The binder covers a surface of a GAF domain-containing protein from Hyphomicrobiales that comprises an exposed strand near the N-terminus, a neighbouring strand, a helix face and adjoining loops. All structures and binding changes described here are computed predictions rather than laboratory measurements.

Target sequence: MEAAAVNEKPVKLGDMMVSGAPPAKLIKAAAVIAEALHPNFERLSLRSRDSCVLSSLAVRDFLFKIGFRSAEVVPVVFVIRADQDGKELHSLGIGDPYDKGVDAAGRWSGHMVARLPDEGFLIDTTLFQAARPQWPALPGMVLLPLAPSGQPVFGLSRISGFEMTADDGRAVVGMWLEQPRNKRWRGAPDTGKRRREPVVGALVERFGSWSN

Starting 93-residue minibinder: MDPINIFLNFRRDGIRIFIRYGGEILKIVIDKEERERIRELDDDEMERFVKRIVRAVRKLIKKVDDDAVEVLLILLRASFRYVRRNNDDDDDD

Backbone model:
Amino acid sequence: MEAAAVNEKPVKLGDMMVSGAPPAKLIKAAAVIAEALHPNFERLSLRSRDSCVLSSLAVRDFLFKIGFRSAEVVPVVFVIRADQDGKELHSLGIGDPYDKGVDAAGRWSGHMVARLPDEGFLIDTTLFQAARPQWPALPGMVLLPLAPSGQPVFGLSRISGFEMTADDGRAVVGMWLEQPRNKRWRGAPDTGKRRREPVVGALVERFGSWSN
Amino acid sequence: MDPINIFLNFRRDGIRIFIRYGGEILKIVIDKEERERIRELDDDEMERFVKRIVRAVRKLIKKVDDDAVEVLLILLRASFRYVRRNNDDDDDD
């Protein structure tokens, strides 16, 4: 499994997908997040790439502090759909649509993202968790418009998605499905403000020094 | 009109920029040598480089609108400043 040896080193920051027409201030904020979020947590010996809760709370707090007052966190499921051998398949990327609560290690088994309802955007910074050998490289981070659909998947409402073409020509679709009743993340240690406060401060400082 | 979608993929062998707009798909490849040259560009050279890419997108994706171009321009400026500041000392180990 050569993918496992490659995955021992984190995916480099800077891989990101941006879609829609975000305001210039939000694009700049996303660039700061892509540059600095995970490296600042790593300097504190925290594995934010493996923690959607820690990362999304930090992103929410950062966006709020720089003026995006609608910033919130949302429990979701991330689903990948691809055409494989002429047949359309859905696969779970991250999260549990049936809300089982915790994994075998006692960690919350759902997924979480930041959302800006007033601006109409979603930010996910931990898509590394969805990496699979059978999928093409996914972005590590996204800034996407909210795009609800009337077609539920696993009985859940879609709130955003993307379509990409892999290097091998396959169409790959990612979808975020809202799970508003999955609140078990609130008991995790990563909800503590102390873990994220220095990183939020570093992001705010970096954003303030960003010239355009 | 469909919104623009931009995926920046930073690879060991360069940078790939995937752009989807209005049913069109464009792939721009910045090879390893050109990625290393980004580190040495001053601000004026960087702006010319970014604008060269944007002009290529306008030629290749008919009727891309000004709002979509603005998103691309801001994203490229931010991302290439990131590349300029960072050493590529990761050789995939």

The binder's first strand pairs with target Met16–Ser19 through backbone hydrogen bonds, while its third helix lies against target Ala24, Ile27 and Glu35. Each round introduces substitutions into the current lead, initially the starting design.

Round 1 combines F7T and K27R, and predicted affinity is compromised. Binder Phe7, in the first strand, packs against target Met17, Pro139 and Met164, while Lys27, in the third strand, forms a salt bridge with target Asp167. The variant cannot be placed reliably. Arginine retains the charge, so the shrinkage to a polar threonine is the likelier cause.

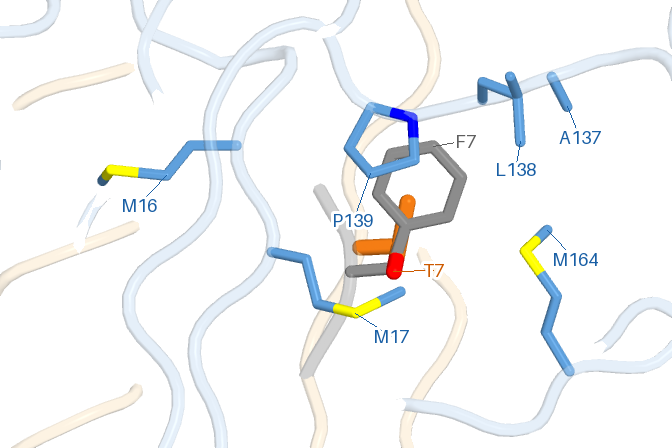
F7T near target Met17, Pro139 and Met164, with the old side chain gray, the new one orange and target residues blue. In every panel, a dashed line is a polar contact in that particular model; only those that persist from model to model count as bonds in the text.

In round 2, F7L with A78M greatly weakens the predicted association relative to the current lead. Leucine keeps binder position 7 hydrophobic but removes the ring, and methionine lengthens a third-helix side chain that only grazes target Ala31 and Trp210. No dependable binding mode emerges, and either change could be responsible.

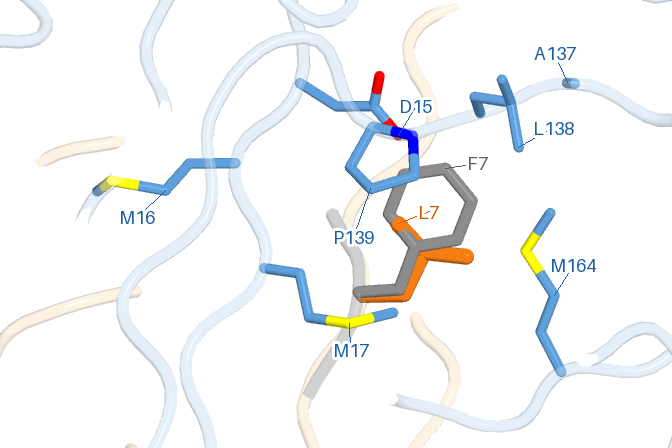
F7L beside target Met17, Pro139 and Met164.

Under I6V and F7Y in round 3, modelled binding is much worse, and the placement is uncertain. Binder Ile6 pairs with target Val18 through its backbone, which valine could also do. Tyrosine adds a hydroxyl that may suit the nonpolar patch around target Met17 poorly.

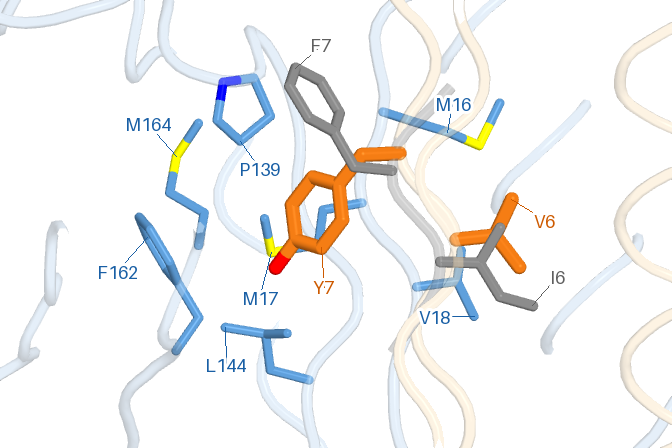
I6V and F7Y overlaid on the earlier pose, near target Met17, Val18 and Met164.

The round 4 variant, I4Y with R81T, is predicted to be strongly affinity-lowering. Binder Ile4, just before the first strand, makes backbone hydrogen bonds to target Ser19 and Gly20, and Arg81 in the third helix merely brushes the target's Trp210–Asn212 tail. These contacts do not explain why the complex becomes uncertain.

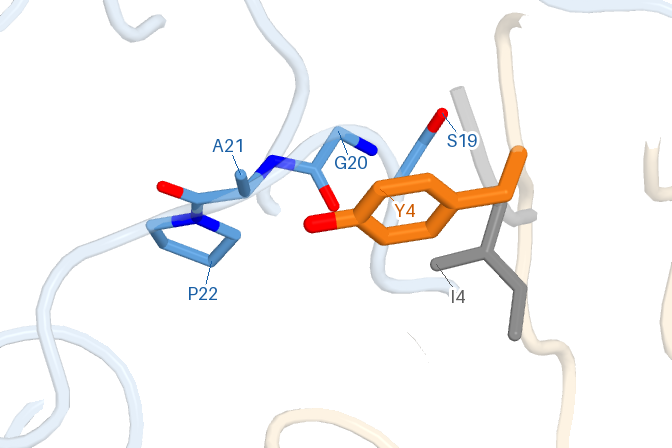
I4Y overlaid on the earlier pose, beside target Ser19–Pro22.

Swapped into the current lead in round 5, N5S and F10S severely impair predicted binding. Binder Asn5 rests on target Met17 and Ser19, while Phe10 covers target Gly14 and hydrogen-bonds through its backbone to Asp15. No reliable arrangement is found, perhaps because small serines leave both ends of the strand underpacked.

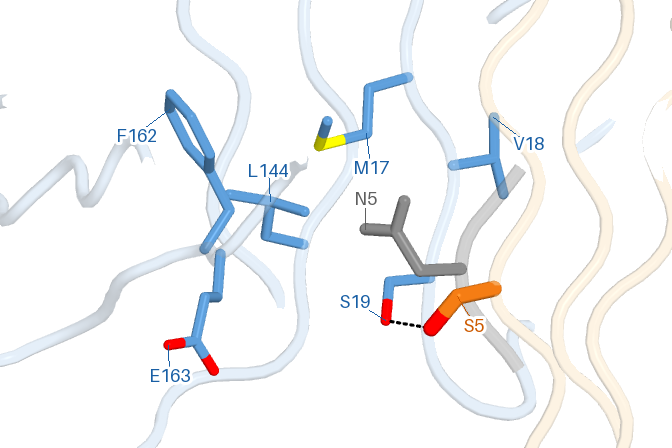
N5S near target Met17, Ser19 and Phe162.

For L75V with A78E in round 6, predicted affinity is heavily compromised, with no trustworthy placement. Binder Leu75 reaches from the third helix to target Met16 and Val18. Valine is shorter and less suited to helices, while glutamate brings a charge toward nonpolar target Ala31 and Trp210. Either could be costly.

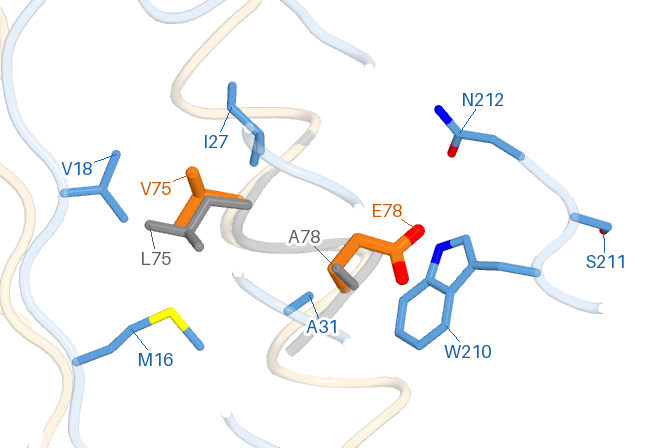
L75V and A78E overlaid on the earlier pose, near target Met16, Val18, Ala31 and Trp210.

In round 7, V71T and Y82R strengthen the predicted association, and the variant becomes the current lead. Binder Val71 packs on target Ala21, Pro22 and Ile27; threonine keeps the Ile27 contact and hydrogen-bonds to the Gly20 backbone. Further along the helix, Tyr82 contacts target Leu13 and Glu35, whereas arginine hydrogen-bonds to the Ala31 backbone and lies against Glu35 and Trp210. Its long, cationic side chain plausibly suits these acidic and aromatic neighbours, although the pose shifts and the contributions cannot be separated.

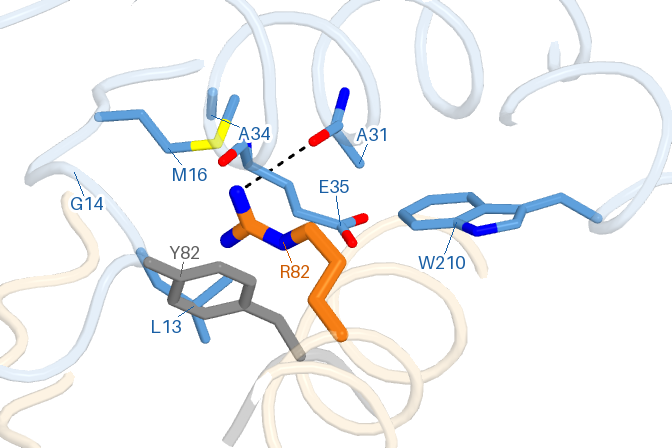
Y82R among target Leu13, Ala31, Glu35 and Trp210.

Under F10Y and R16E in round 8, binding is expected to be much worse. In the current lead, binder Phe10 bonds to target Asp15 through its backbone, and Arg16, in the second strand, has no persistent target contact. The variant's position is unresolved. Repulsion between the new glutamate and target Asp167 is possible, but the contacts establish no cause.

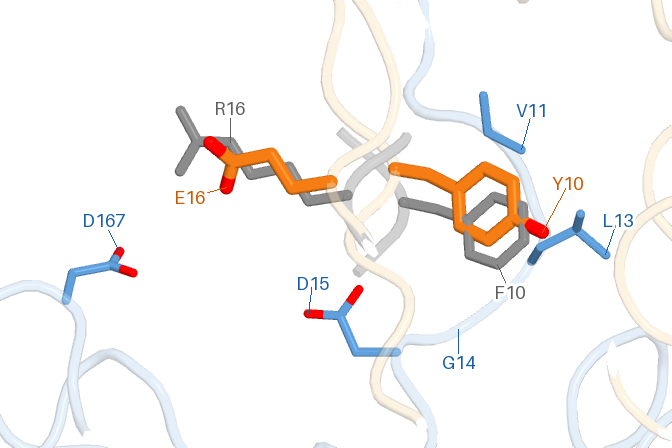
F10Y and R16E overlaid on the earlier pose, with target Leu13, Asp15 and Asp167.

The round 9 variant, I4L with L8M, is computed to be strongly affinity-lowering and has no convincing pose. Binder Ile4 bonds to target Ser19 and Gly20, and Leu8 to target Met16, all through the binder's backbone. These bonds do not explain such sensitivity to conservative substitutions.

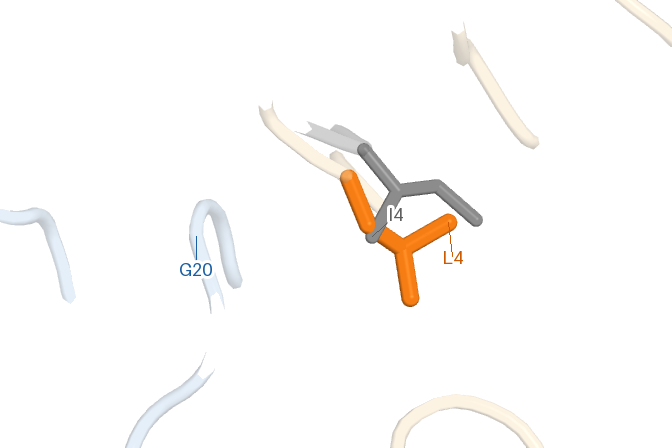
I4L overlaid on the earlier pose, beside target Gly20.

Introduced in round 10, N5D and L8Y severely impair modelled binding, leaving the complex ill-defined. Aspartate puts a charge where binder Asn5 meets target Met17 and Ser19. Tyrosine adds bulk where Leu8 pairs with target Met16 and might disturb the strand pairing.

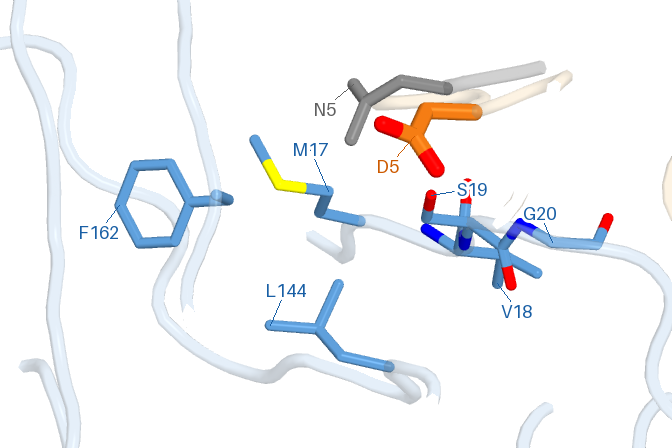
N5D overlaid on the earlier pose, near target Met17, Ser19 and Phe162.

For N5T with T71V in round 11, predicted affinity is compromised. Binder Thr5 preserves the packing on target Met17 and Ser19 and adds a hydrogen bond to Ser19. Reverting binder position 71 to valine retains contact with target Ile27 but forfeits the bond to Gly20. This suggests that the Thr71 hydroxyl is useful, though it is not tested alone.

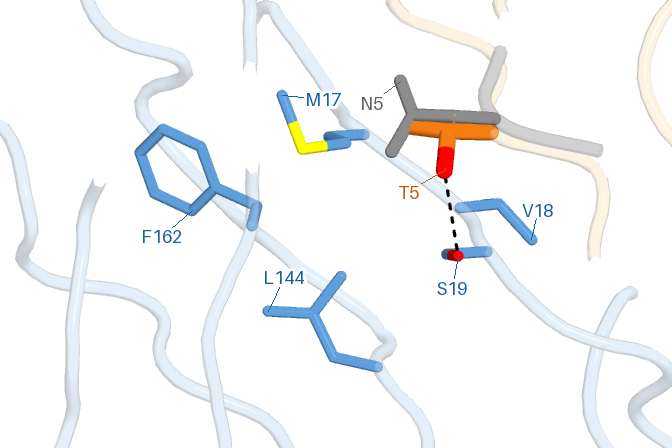
N5T beside target Met17 and Ser19.

In round 12, E34D and A78L strengthen the predicted association, and both are carried forward. Binder position 34, in the first helix, makes no lasting target contact with either side chain. Ala78 touches only target Trp210, whereas leucine also reaches Ile27, Lys28 and Ala31, so better filling of this largely nonpolar space probably explains the gain. The pose shifts, bringing binder Phe7 against target Leu138 and Phe18 against target Asp167, while the backbone of binder Asp91 bonds to target Lys9.

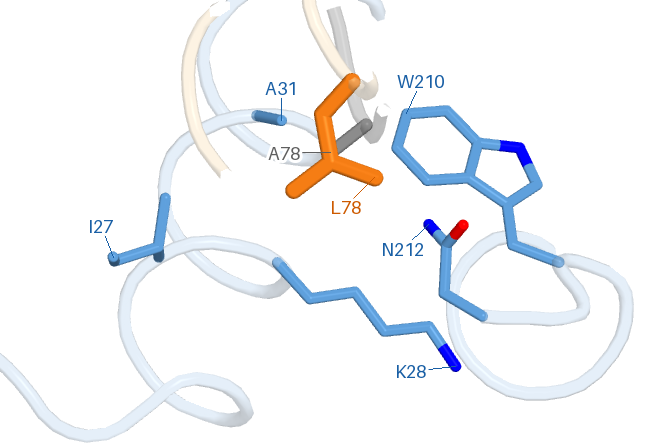
A78L among target Ile27, Lys28, Ala31 and Trp210.

Under P3W and N5Y in round 13, predicted binding is much worse. Binder Pro3 only skims target Ser19 and Gly20, while tryptophan packs on Gly20 and Pro145. Binder Tyr5 keeps the contact with target Ser19 but trades Met17 for Phe162. In the shifted pose, binder Arg82 gains a salt bridge with target Glu35, but the Thr71 bond to target Gly20 and the Phe18 contact with target Asp167 disappear. The larger rings may displace the binder at a cost their new contacts cannot repay.

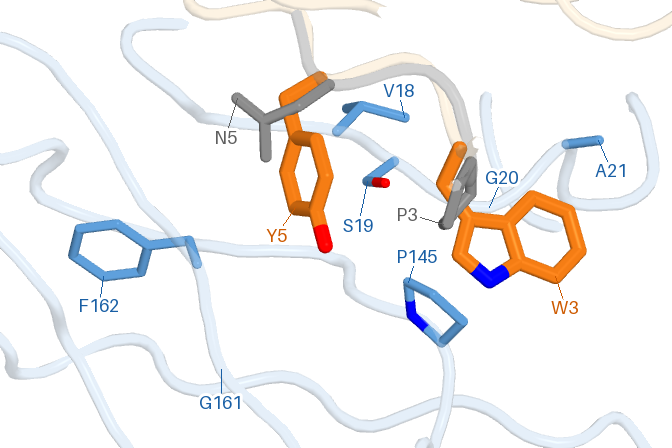
P3W and N5Y near target Ser19, Gly20, Pro145 and Phe162.

The round 14 variant, I4L with N5I, is predicted to be strongly affinity-lowering and cannot be positioned with confidence. Leucine alters the branching of binder residue 4, whose backbone holds target Ser19 and Gly20, and isoleucine removes the polar amide beside target Met17 and Ser19. I4L also features in round 9, which casts suspicion on it without isolating it.

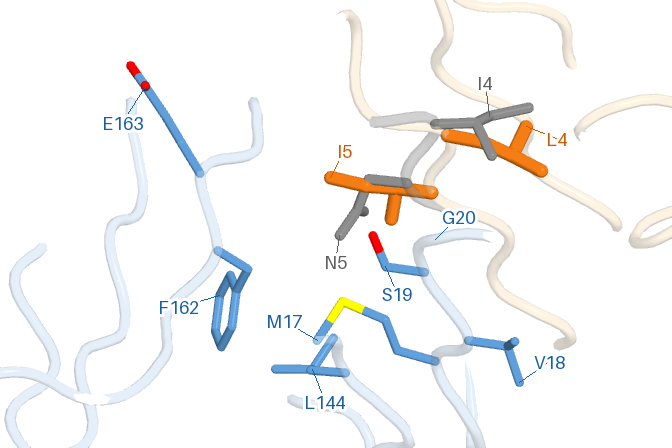
I4L and N5I near target Met17, Ser19 and Gly20.

Swapped into the current lead in round 15, N9Y and I74L boost predicted binding and are retained. Binder Asn9 hydrogen-bonds to target Asp15; tyrosine instead packs on Asp15 and Ala137 and bonds to the Ala137 backbone, apparently helped by its longer reach. Binder Leu74 contacts target Ala24 and Ile27, as isoleucine does. As the pose adjusts, binder Asn5 exchanges packing on target Ser19 for a hydrogen bond, Phe7 moves from target Leu138 to Phe162, Phe10 gains target Leu13, and Phe18 leaves target Asp167.

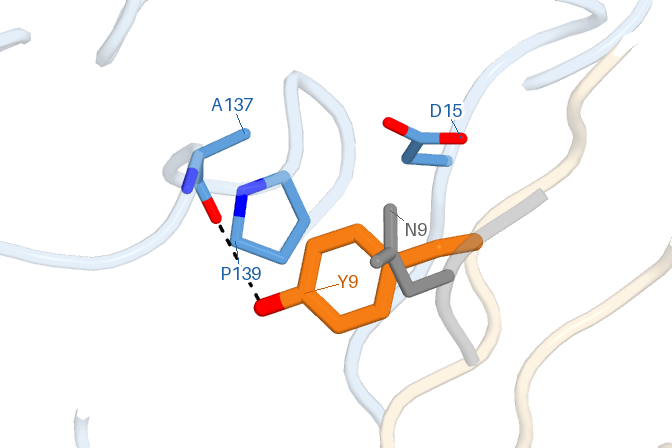
N9Y beside target Asp15, Ala137 and Pro139.

The best design overall carries N9Y, E34D, V71T, I74L, A78L and Y82R. It is predicted to bind far better than the starting design, and its interface is modelled with confidence.

Final sequence: MDPINIFLYFRRDGIRIFIRYGGEILKIVIDKEDRERIRELDDDEMERFVKRIVRAVRKLIKKVDDDAVETLLLLLRLSFRRVRRNNDDDDDD

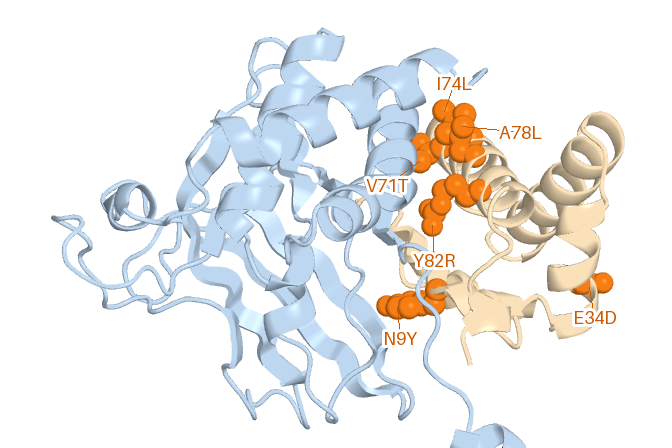
The final complex, with the target pale blue, the binder pale orange and side chains that differ from the start as orange spheres.

Because substitutions come in pairs, individual preferences remain inferences. The predictions favor a binder strand paired along target Asp15–Gly20, retaining Ile4, Ile6, Leu8 and Phe10. They favor Asn5 beside target Ser19, Phe7 over target Met17, Phe162 and Met164, and a long, hydroxyl-bearing aromatic at position 9 reaching target Ala137. Binder Arg11 and Arg20 complement target Asp15 and Glu163, respectively.

On the third helix, they favor a small hydrogen-bond donor at position 71 for target Gly20, and leucines at 74, 75 and 78 against the nonpolar surface around target Val18, Ile27 and Ala31. Arginines at binder positions 82 and 85 suit target Glu35 and Trp210, with Arg82 finally bonding to the Leu13 and Gly14 backbone. The predictions disfavor variants that replace binder Ile4, Asn5, Phe7, Leu8 or Phe10, even conservatively, as well as those that add bulky rings at the start of the strand or combine a shorter residue 75 with an acidic residue 78.